# Reshaping a nanobody against a trigger factor C-terminal domain-containing protein

Let's begin with an aspartate. It sits on a helix of our target, a bacterial trigger factor C-terminal domain-containing protein, and the CDR3 loop of our starting nanobody gathers around it.

Here is the target: MNDNNLTIPAEVQTFLEGMLQDAGMNLADDDMKTEMVKELYLRLDAYITSVVATALPQKHLDEFIKMNEEKRSREEVEQFLQDNMPHSKEVFAKAFSDFRSLYLGNVKKARDGAN

And here is the starting binder: QVQLVESGGGLVQAGGSLRLSCAASGRLPSNQAMGWFRQAPGKERESVAAINWELGLSHYADSVKGRFTISRDNSKNTVYLQMNSLKPEDTAVYYCAAMPSIFQKDDEGENYWGQGTQVTVSS

Backbone model:
Amino acid sequence: MNDNNLTIPAEVQTFLEGMLQDAGMNLADDDMKTEMVKELYLRLDAYITSVVATALPQKHLDEFIKMNEEKRSREEVEQFLQDNMPHSKEVFAKAFSDFRSLYLGNVKKARDGAN
Amino acid sequence: QVQLVESGGGLVQAGGSLRLSCAASGRLPSNQAMGWFRQAPGKERESVAAINWELGLSHYADSVKGRFTISRDNSKNTVYLQMNSLKPEDTAVYYCAAMPSIFQKDDEGENYWGQGTQVTVSS
């Protein structure tokens, strides 16, 4: 994956920056913050893909896989999920919340383990 | 290129255990979602378990929660599925997959599927 081609939606950028701030990541350098946000975005993306693969009804799974293989736009995939995954907005909202909670918990464990 | 090779399938009695392995023979992007899927005869393919490689997060289908565990050994570039308390309903071909991300649509994100390994659970 080429990091220079990474495009992060503004809402997601704000979410990830808030996560870093809540984790106590005091980032004075904008380049460091940008790089950490890129890393978190890639992790979030993989996490969301995992959630969708288990939440989508079995009868729609093959079409979802096909859409990803055909590299359909994010908007097309989002519309497909809205149409075919029950409670899709709630599933995404919970996934973002759970990702944040797990990230913050892992940061806390790493700090406690270093002591 | 990248190949996924499953192993560990076989015939087992109900209540028994199997451990499936999925070895990658090439380099996968570190952020790629990995998972196990299955398809029983006459049924649609279903997701079984998925793992986020870097955070160690895992997800399971409701039908296997508490019985199956997905894990990864980074040193061996291998993903595992430990299957305990197996039931005849678990009989299927099990596939390992590495899937492109939802948010990243570049040329380097590809779906990689293994050829599958048969798991048969006798009553």
């Amino acid at each position: 994956m080429n990091d220079n081609n990474l495009t992060i939606p503004a809402e997601v950028q704000t979410f990830l920056e808030g996560m870093l701030q809540d984790a106590g990541m005091n980032l004075a350098d904008d380049d460091m913050k940008t790089e950490m946000v890129k890393e978190l975005y890639l992790r979030l993306d993989a996490y969301i893909t995992s959630v969708v693969a288990t939440a989508l009804p079995q009868k729609h799974l093959d079409e979802f896989i096909k859409m990803n293989e055909e590299k359909r736009s994010r908007e097309e995939v989002e519309q497909f999920l809205q149409d075919n995954m029950p409670h899709s907005k709630e599933v995404f909202a919970k996934a973002f919340s759970d990702f944040r909670s797990l990230y913050l918990g892992n940061v806390k464990k790493a700090r406690d383990g270093a002591n | 290129q990248v190949q996924l090779v499953e192993s560990g399938g076989g015939l087992v009695q109900a209540g028994g255990s199997l451990r499936l392995s999925c070895a990658a023979s090439g380099r996968l992007p570190s952020n790629q979602a990995m998972g196990w899927f299955r398809q029983a005869p006459g049924k649609e393919r279903e997701s079984v378990a998925a793992i986020n490689w870097e955070l160690g997060l895992s997800h399971y289908a409701d039908s296997v929660k508490g019985r199956f565990t997905i894990s990864r050994d980074n040193s061996k570039n291998t993903v595992y599925l430990q299957m305990n308390s197996l039931k005849p309903e678990d009989t299927a071909v099990y596939y390992c997959a590495a899937m492109p991300s939802i948010f990243q649509k570049d040329d380097e994100g590809e779906n990689y599927w293994g050829q599958g390994t048969q798991v048969t659970v006798s009553s």

Numbering runs sequentially along each chain, without an antibody scheme, which makes that aspartate the target's Asp45. Every structure and every change in binding you'll hear about is computed, and none has been checked by measurement. At each step, a script makes one or more replacements in the parent, our best design so far.

## Asn52→Thr

Consider Asn52→Thr, in the binder's CDR2. Relative to the parent, predicted affinity rises. The asparagine only grazes the target, whereas threonine packs against its Ala46 and Tyr47. A compact side chain with a methyl group probably suits this stretch of helix, even though binder Glu54 loses its salt bridge to target Arg43. We carry Thr52 forward.

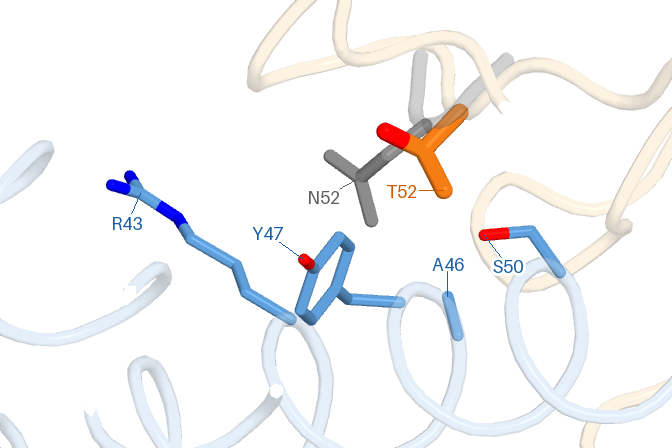
Asn52→Thr near target Arg43, Ala46, Tyr47 and Ser50, with the old side chain gray, the new one orange and the target's residues blue. These views use one predicted model apiece and draw its polar contacts as dashes; the description keeps to bonds found in a majority of the models.

## Ala50→Ser and Met99→Asp

The thing to know about Ala50→Ser with Met99→Asp is that the pair is predicted to weaken the interaction. In the parent, CDR2's alanine rests on target Ser50 and CDR3's methionine on target Phe64. The variant cannot be placed with confidence, so we have no new contacts to read. Trading nonpolar side chains for polar ones may be costly here, but we can't say which matters. The parent stays.

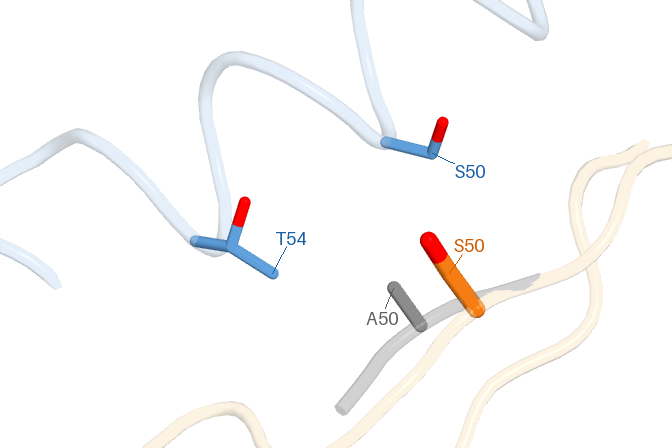
Ala50→Ser beside target Ser50 and Thr54.

## Gln104→Phe

The modelled interaction between the target and the Gln104→Phe variant is essentially unaffected. Both CDR3 residues touch target Leu42 and hydrogen-bond to target Asp45 through their backbone, which needs no particular side chain. The ring also reaches target Leu6, with no clear benefit, so we keep glutamine.

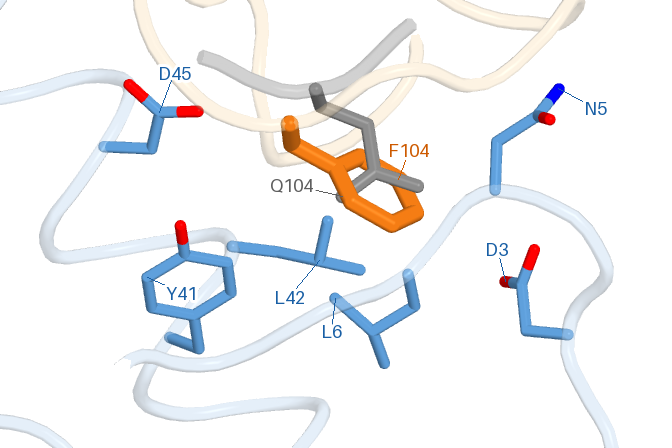
Gln104→Phe among target Leu6, Tyr41, Leu42 and Asp45.

## Ile102→Thr

For the complex, Ile102→Thr in CDR3 is predicted to be about neutral. Isoleucine packs against the target's Ile48, Thr49, Val52, Phe64 and Val77. Threonine keeps only the Phe64 packing, but adds a side-chain hydrogen bond to target Thr49 and a backbone one to target Asp45. Those bonds may offset the lost hydrophobic contact. Isoleucine stays.

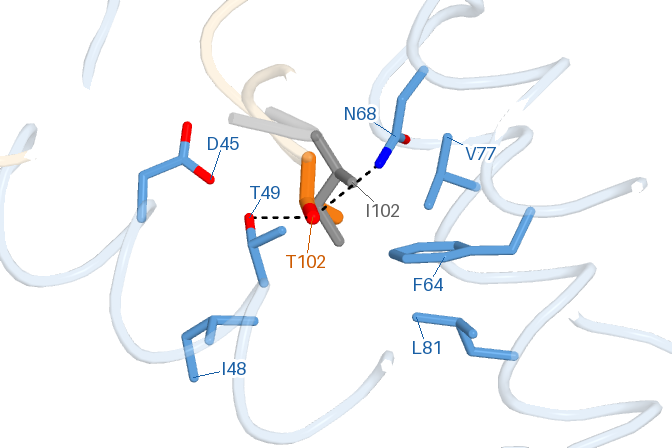
Ile102→Thr with target Asp45, Ile48, Thr49, Phe64 and Val77.

## Leu57→Ile and Lys105→Tyr

Note that Leu57→Ile with Lys105→Tyr is expected to leave the complex about as stable as before. In CDR2, isoleucine meets target Tyr47 and Leu102, just as leucine does. In CDR3, tyrosine gives up the lysine's contact with target Lys71 and lies against target Leu6 and Leu42. That looks like an even trade, and we keep neither.

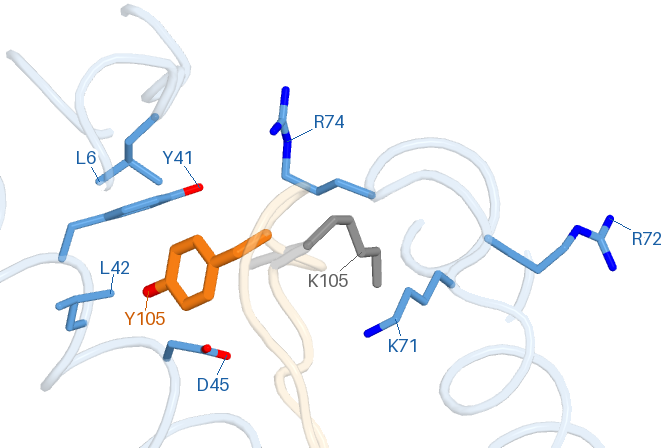
Lys105→Tyr with target Leu6, Leu42 and Lys71.

## Ser101→Asn

Now consider Ser101→Asn, also in CDR3. Computed affinity is neither clearly raised nor lowered. Serine sits against target Asp45, and asparagine extends that contact to target Ala46. The slightly larger polar group seems to fit without adding a hydrogen bond, and the parent stands.

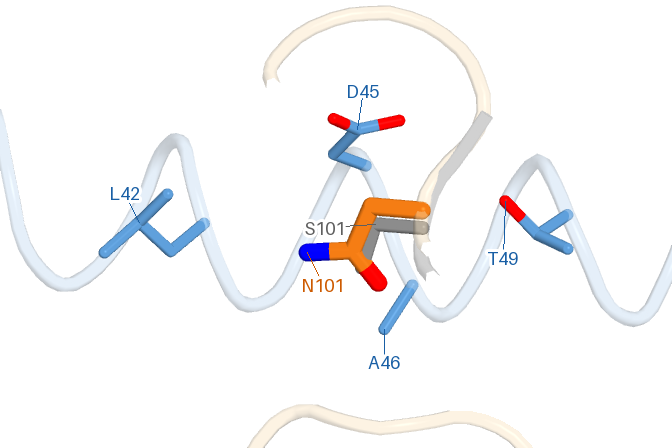
Ser101→Asn beside target Asp45 and Ala46.

## Leu55→Asp

The thing to know about Leu55→Asp is that it greatly strengthens the predicted interaction. This CDR2 leucine leans on target Phe99, while aspartate forms a salt bridge with target Arg43. Meanwhile, binder Leu57 picks up the Phe99 contact. The likely explanation is that we gain a charge pair while a neighbor covers the hydrophobic surface. This variant becomes the parent.

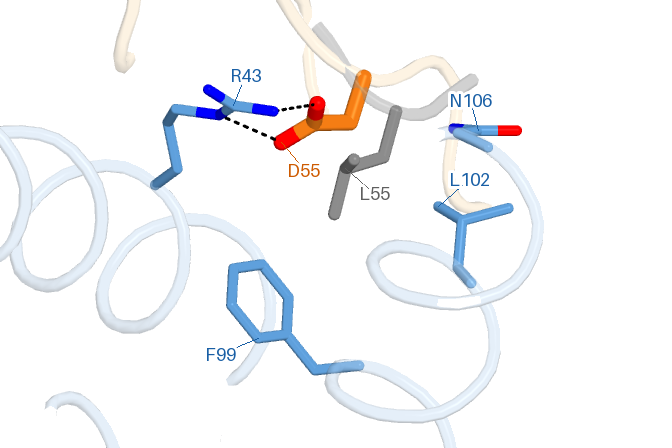
Leu55→Asp with target Arg43 and Phe99.

## Leu57→Phe and Ile102→Lys

The predicted interaction between the target and the variant carrying Leu57→Phe and Ile102→Lys is little changed, although the pose shifts. Phenylalanine keeps the leucine's contacts with target Tyr47, Phe99 and Leu102, and adds Tyr103. Lysine abandons the isoleucine's hydrophobic site and backbone hydrogen bonds to lie against target Lys71. A gain could be masking a loss, but the pair can't tell us. We keep neither.

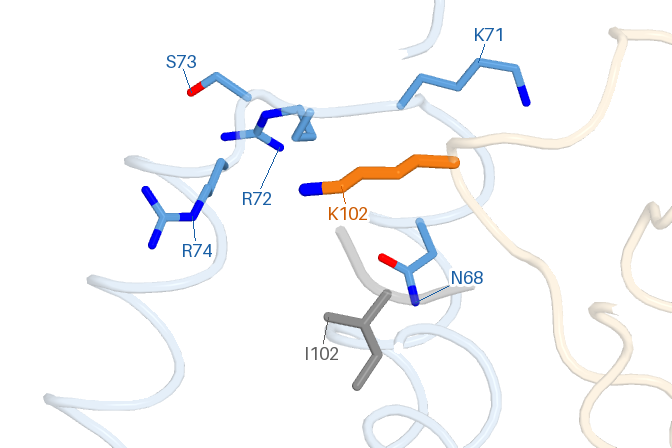
Ile102→Lys near target Asn68, Lys71 and Arg74, with the old binder laid onto the new pose.

## Ser101→Tyr and Asp106→Ser

For the complex, Ser101→Tyr with Asp106→Ser is predicted to reduce affinity. Tyrosine touches target Ala46 as well as the serine's partner, Asp45. Further along CDR3, the aspartate only brushes target Asn5, while the new serine's backbone hydrogen-bonds to target Lys71. These added contacts don't explain the decline. The ring may crowd the helix, or the lost charge may matter. The parent stays.

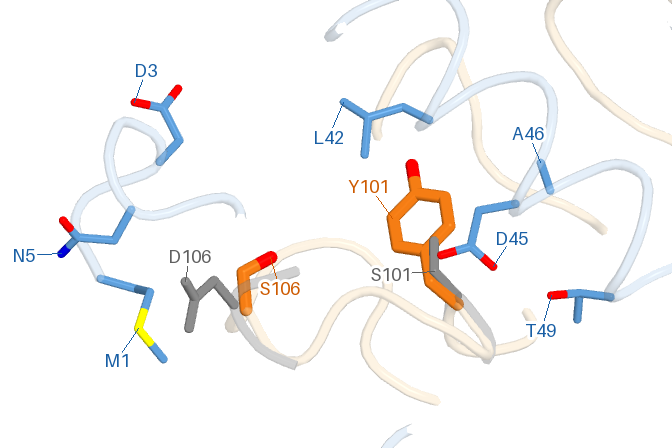
Ser101→Tyr and Asp106→Ser with target Asn5, Asp45, Ala46 and Thr49.

## Thr52→Asp and Lys105→Tyr

Note that Thr52→Asp with Lys105→Tyr is expected to weaken the complex severely. Aspartate keeps the threonine's contact with target Tyr47 but loses Ala46. In this parent, Lys105 lies along target Lys71, Arg72 and Ser73 and hydrogen-bonds to the Arg72 backbone; tyrosine keeps only Lys71.

Tyr105 was tolerated in an earlier pair, so we might suspect the new charge, placed at a packing position near binder Glu54 and Asp55. But the parent was different then, and neither replacement is isolated. Both are dropped.

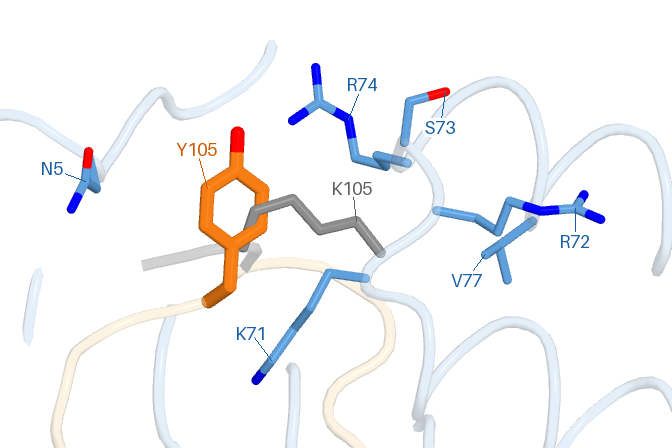
Lys105→Tyr beside target Lys71, Arg72 and Ser73.

## Leu57→Val

Consider Leu57→Val. Predicted affinity stays about where it is. The shorter side chain still meets target Tyr47 and Leu102 but no longer reaches Phe99. Nearby, binder His59 gains contacts with target Tyr47 and Ser50 while losing a hydrogen bond to Thr54, and that rearrangement may compensate. We keep leucine.

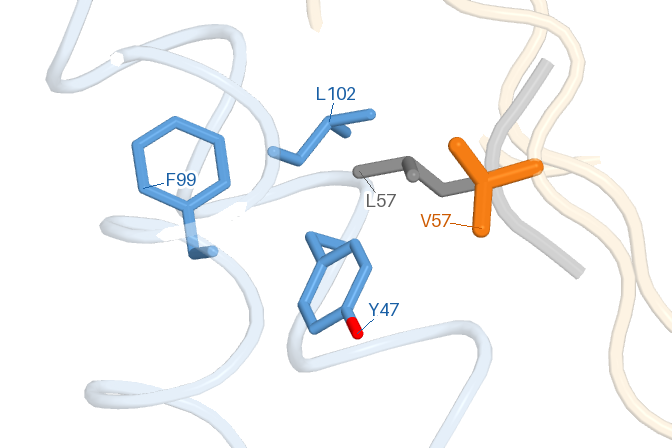
Leu57→Val facing target Tyr47, Phe99 and Leu102.

## Ser101→Arg and Phe103→Ile

The thing to know about Ser101→Arg with Phe103→Ile is that together they weaken the modelled interaction. You might expect arginine to pair with target Asp45, but it loses the serine's contact there, and its backbone bonds to target Asn68. Isoleucine holds on to target Asp45 and gains Tyr41, but loses the ring's packing on Ile48 and Arg74. Between them, binder Ile102 comes away from target Thr49 and Val52, suggesting a less well seated loop. The parent stays.

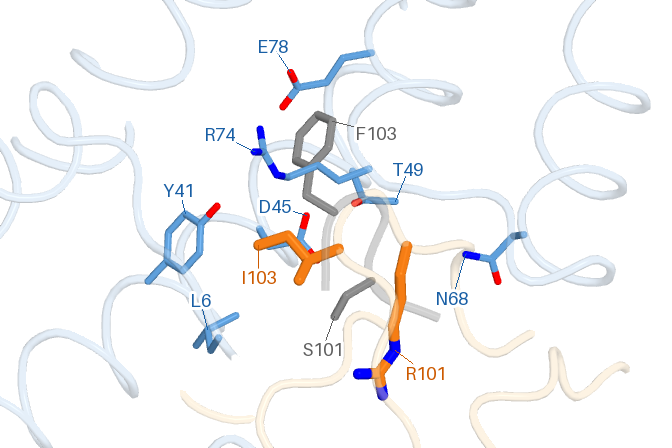
Ser101→Arg and Phe103→Ile with target Tyr41, Asp45, Asn68 and Arg74.

## Ala33→Arg

The predicted interaction between the target and the Ala33→Arg variant suffers badly. This CDR1 alanine sits against target Ala46 and Thr49. Arginine touches target Thr49 and Ser50 and finds no salt bridge. Elsewhere, the binder's framework Ser47 loses its hydrogen bond to the backbone of target Ala53. A long, charged side chain probably doesn't fit so close to the helix, and we keep alanine.

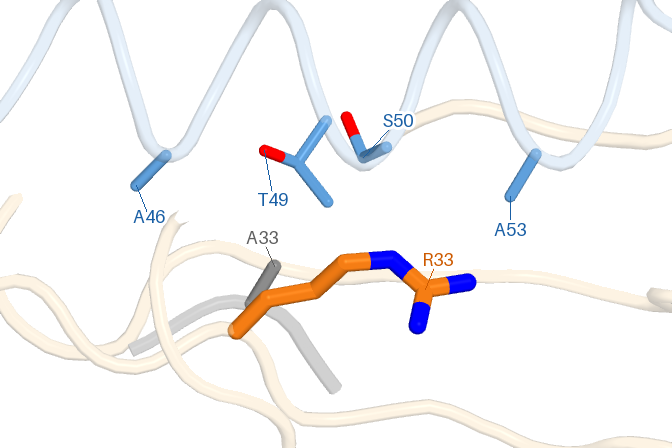
Ala33→Arg against target Ala46, Thr49, Ser50 and Ala53.

## Leu57→Phe and Ser101→Ala

For the complex, Leu57→Phe with Ser101→Ala is predicted to enhance affinity. The ring covers target Tyr47, Phe99 and Leu102, as leucine does, and extends to Asn106. Binder His59 gains a hydrogen bond to target Tyr47 and loses one to Thr54. Alanine keeps the serine's contact with target Asp45. An aromatic side chain plausibly suits that partly aromatic patch, but we can't divide the credit. Both go forward.

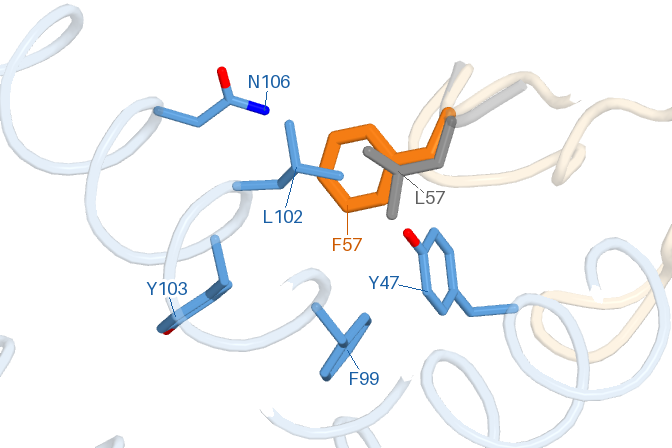
Leu57→Phe with target Tyr47, Phe99, Leu102 and Asn106.

## Phe103→Leu

Note that Phe103→Leu is expected to leave the strength of the complex roughly unchanged. Leucine retains the packing on target Tyr41 and Asp45 and the backbone bond to Asp45, but gives up target Leu44, Ile48 and Arg74. The contacts don't explain why that costs so little. Phenylalanine stays.

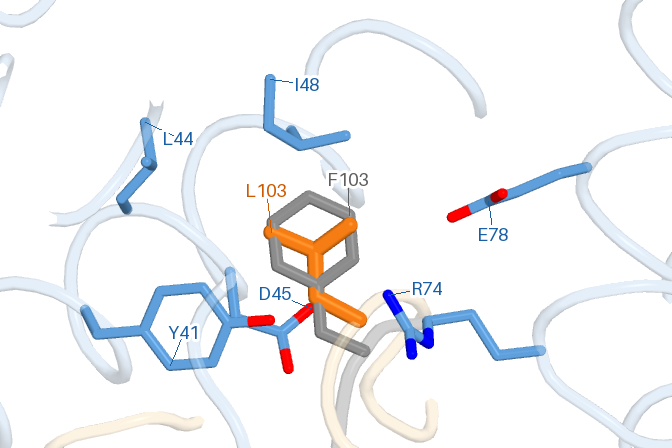
Phe103→Leu among target Tyr41, Leu44, Asp45, Ile48 and Arg74.

## Ala101→Gly and Lys105→Arg

Consider Ala101→Gly with Lys105→Arg. Predicted affinity goes up. Glycine has only a glancing contact with target Asp45, where alanine packs. Lysine, in this parent, merely skims the target. Arginine hydrogen-bonds to target Asn68 and the backbones of Met67 and Arg72, and packs on Ser73 and Arg74. Its guanidinium group can donate hydrogen bonds in several directions, which may explain the gain, though glycine's flexibility could also help. We keep both.

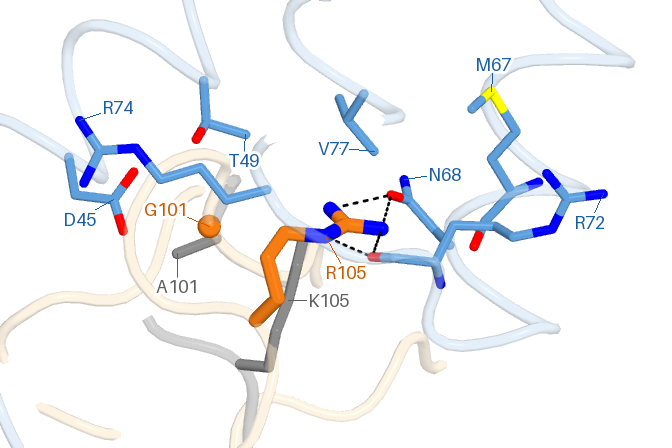
Ala101→Gly and Lys105→Arg with target Asp45, Met67, Asn68, Arg72 and Arg74.

## Asp55→Gln and Arg105→Ile

The thing to know about Asp55→Gln with Arg105→Ile is that the pair weakens predicted binding. Glutamine still touches target Arg43 but cannot form the salt bridge. Isoleucine loses the arginine's hydrogen bonds and lies instead against target Leu6, Tyr41, Leu42 and Asp45. The new packing apparently doesn't repay the lost polar interactions, though their separate costs are unknown. The parent stays.

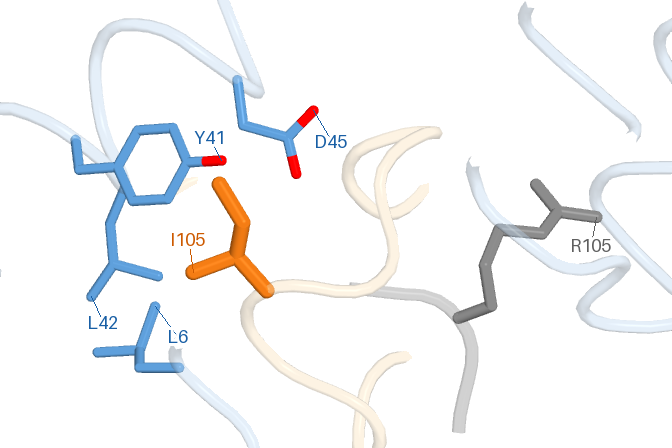
Arg105→Ile near target Leu6, Tyr41, Leu42 and Asp45, with the old binder laid onto the new pose.

## The resulting design

Our best design carries Asn52→Thr, Leu55→Asp, Leu57→Phe, Ser101→Gly and Lys105→Arg. It is predicted to bind far better than the starting nanobody, and its interface is modelled with confidence.

Here is its sequence: QVQLVESGGGLVQAGGSLRLSCAASGRLPSNQAMGWFRQAPGKERESVAAITWEDGFSHYADSVKGRFTISRDNSKNTVYLQMNSLKPEDTAVYYCAAMPGIFQRDDEGENYWGQGTQVTVSS

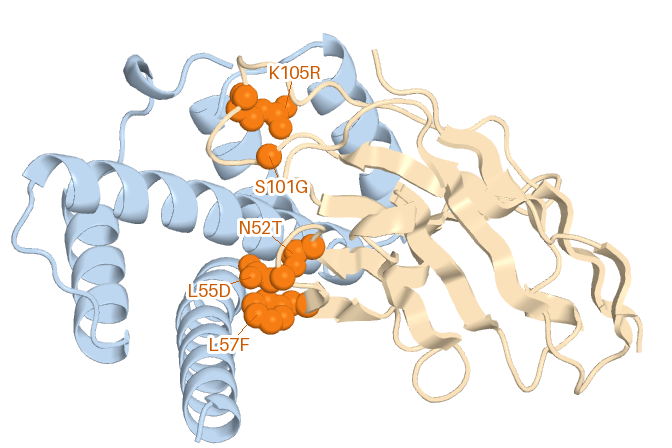
The whole final complex, with the target pale blue, the binder pale orange and the side chains that differ from the start as orange spheres.

## What this target wants

So we return to the target's Asp45. The predicted complex holds it with the backbone of binder residues 102 to 104, while binder Ile102 and Phe103 pack around target Ile48. These side chains have some latitude, since Thr102, Leu103 and Phe104 each make little difference. The binder's framework adds a salt bridge from Arg45 to target Asp62 and packing from Phe37 and Trp113, all untested here.

The clearest preferences in the predictions are for aspartate at binder position 55, opposite target Arg43, and threonine at 52, against target Ala46 and Tyr47. They also favor a hydrophobic residue at 57 facing target Tyr47, Phe99 and Leu102, a small residue at 101, and arginine at 105 reaching the backbone of target Met67 and Arg72. The gains with Phe57, Gly101 and Arg105 all come from paired replacements.

Above all, the predictions argue against arginine at binder position 33, where alanine fits close to the helix. More tentatively, because the evidence comes from pairs, they disfavor aspartate at 52, bulky residues at 101, making 50 and 99 polar together, and giving up the polar contacts of 55 and 105.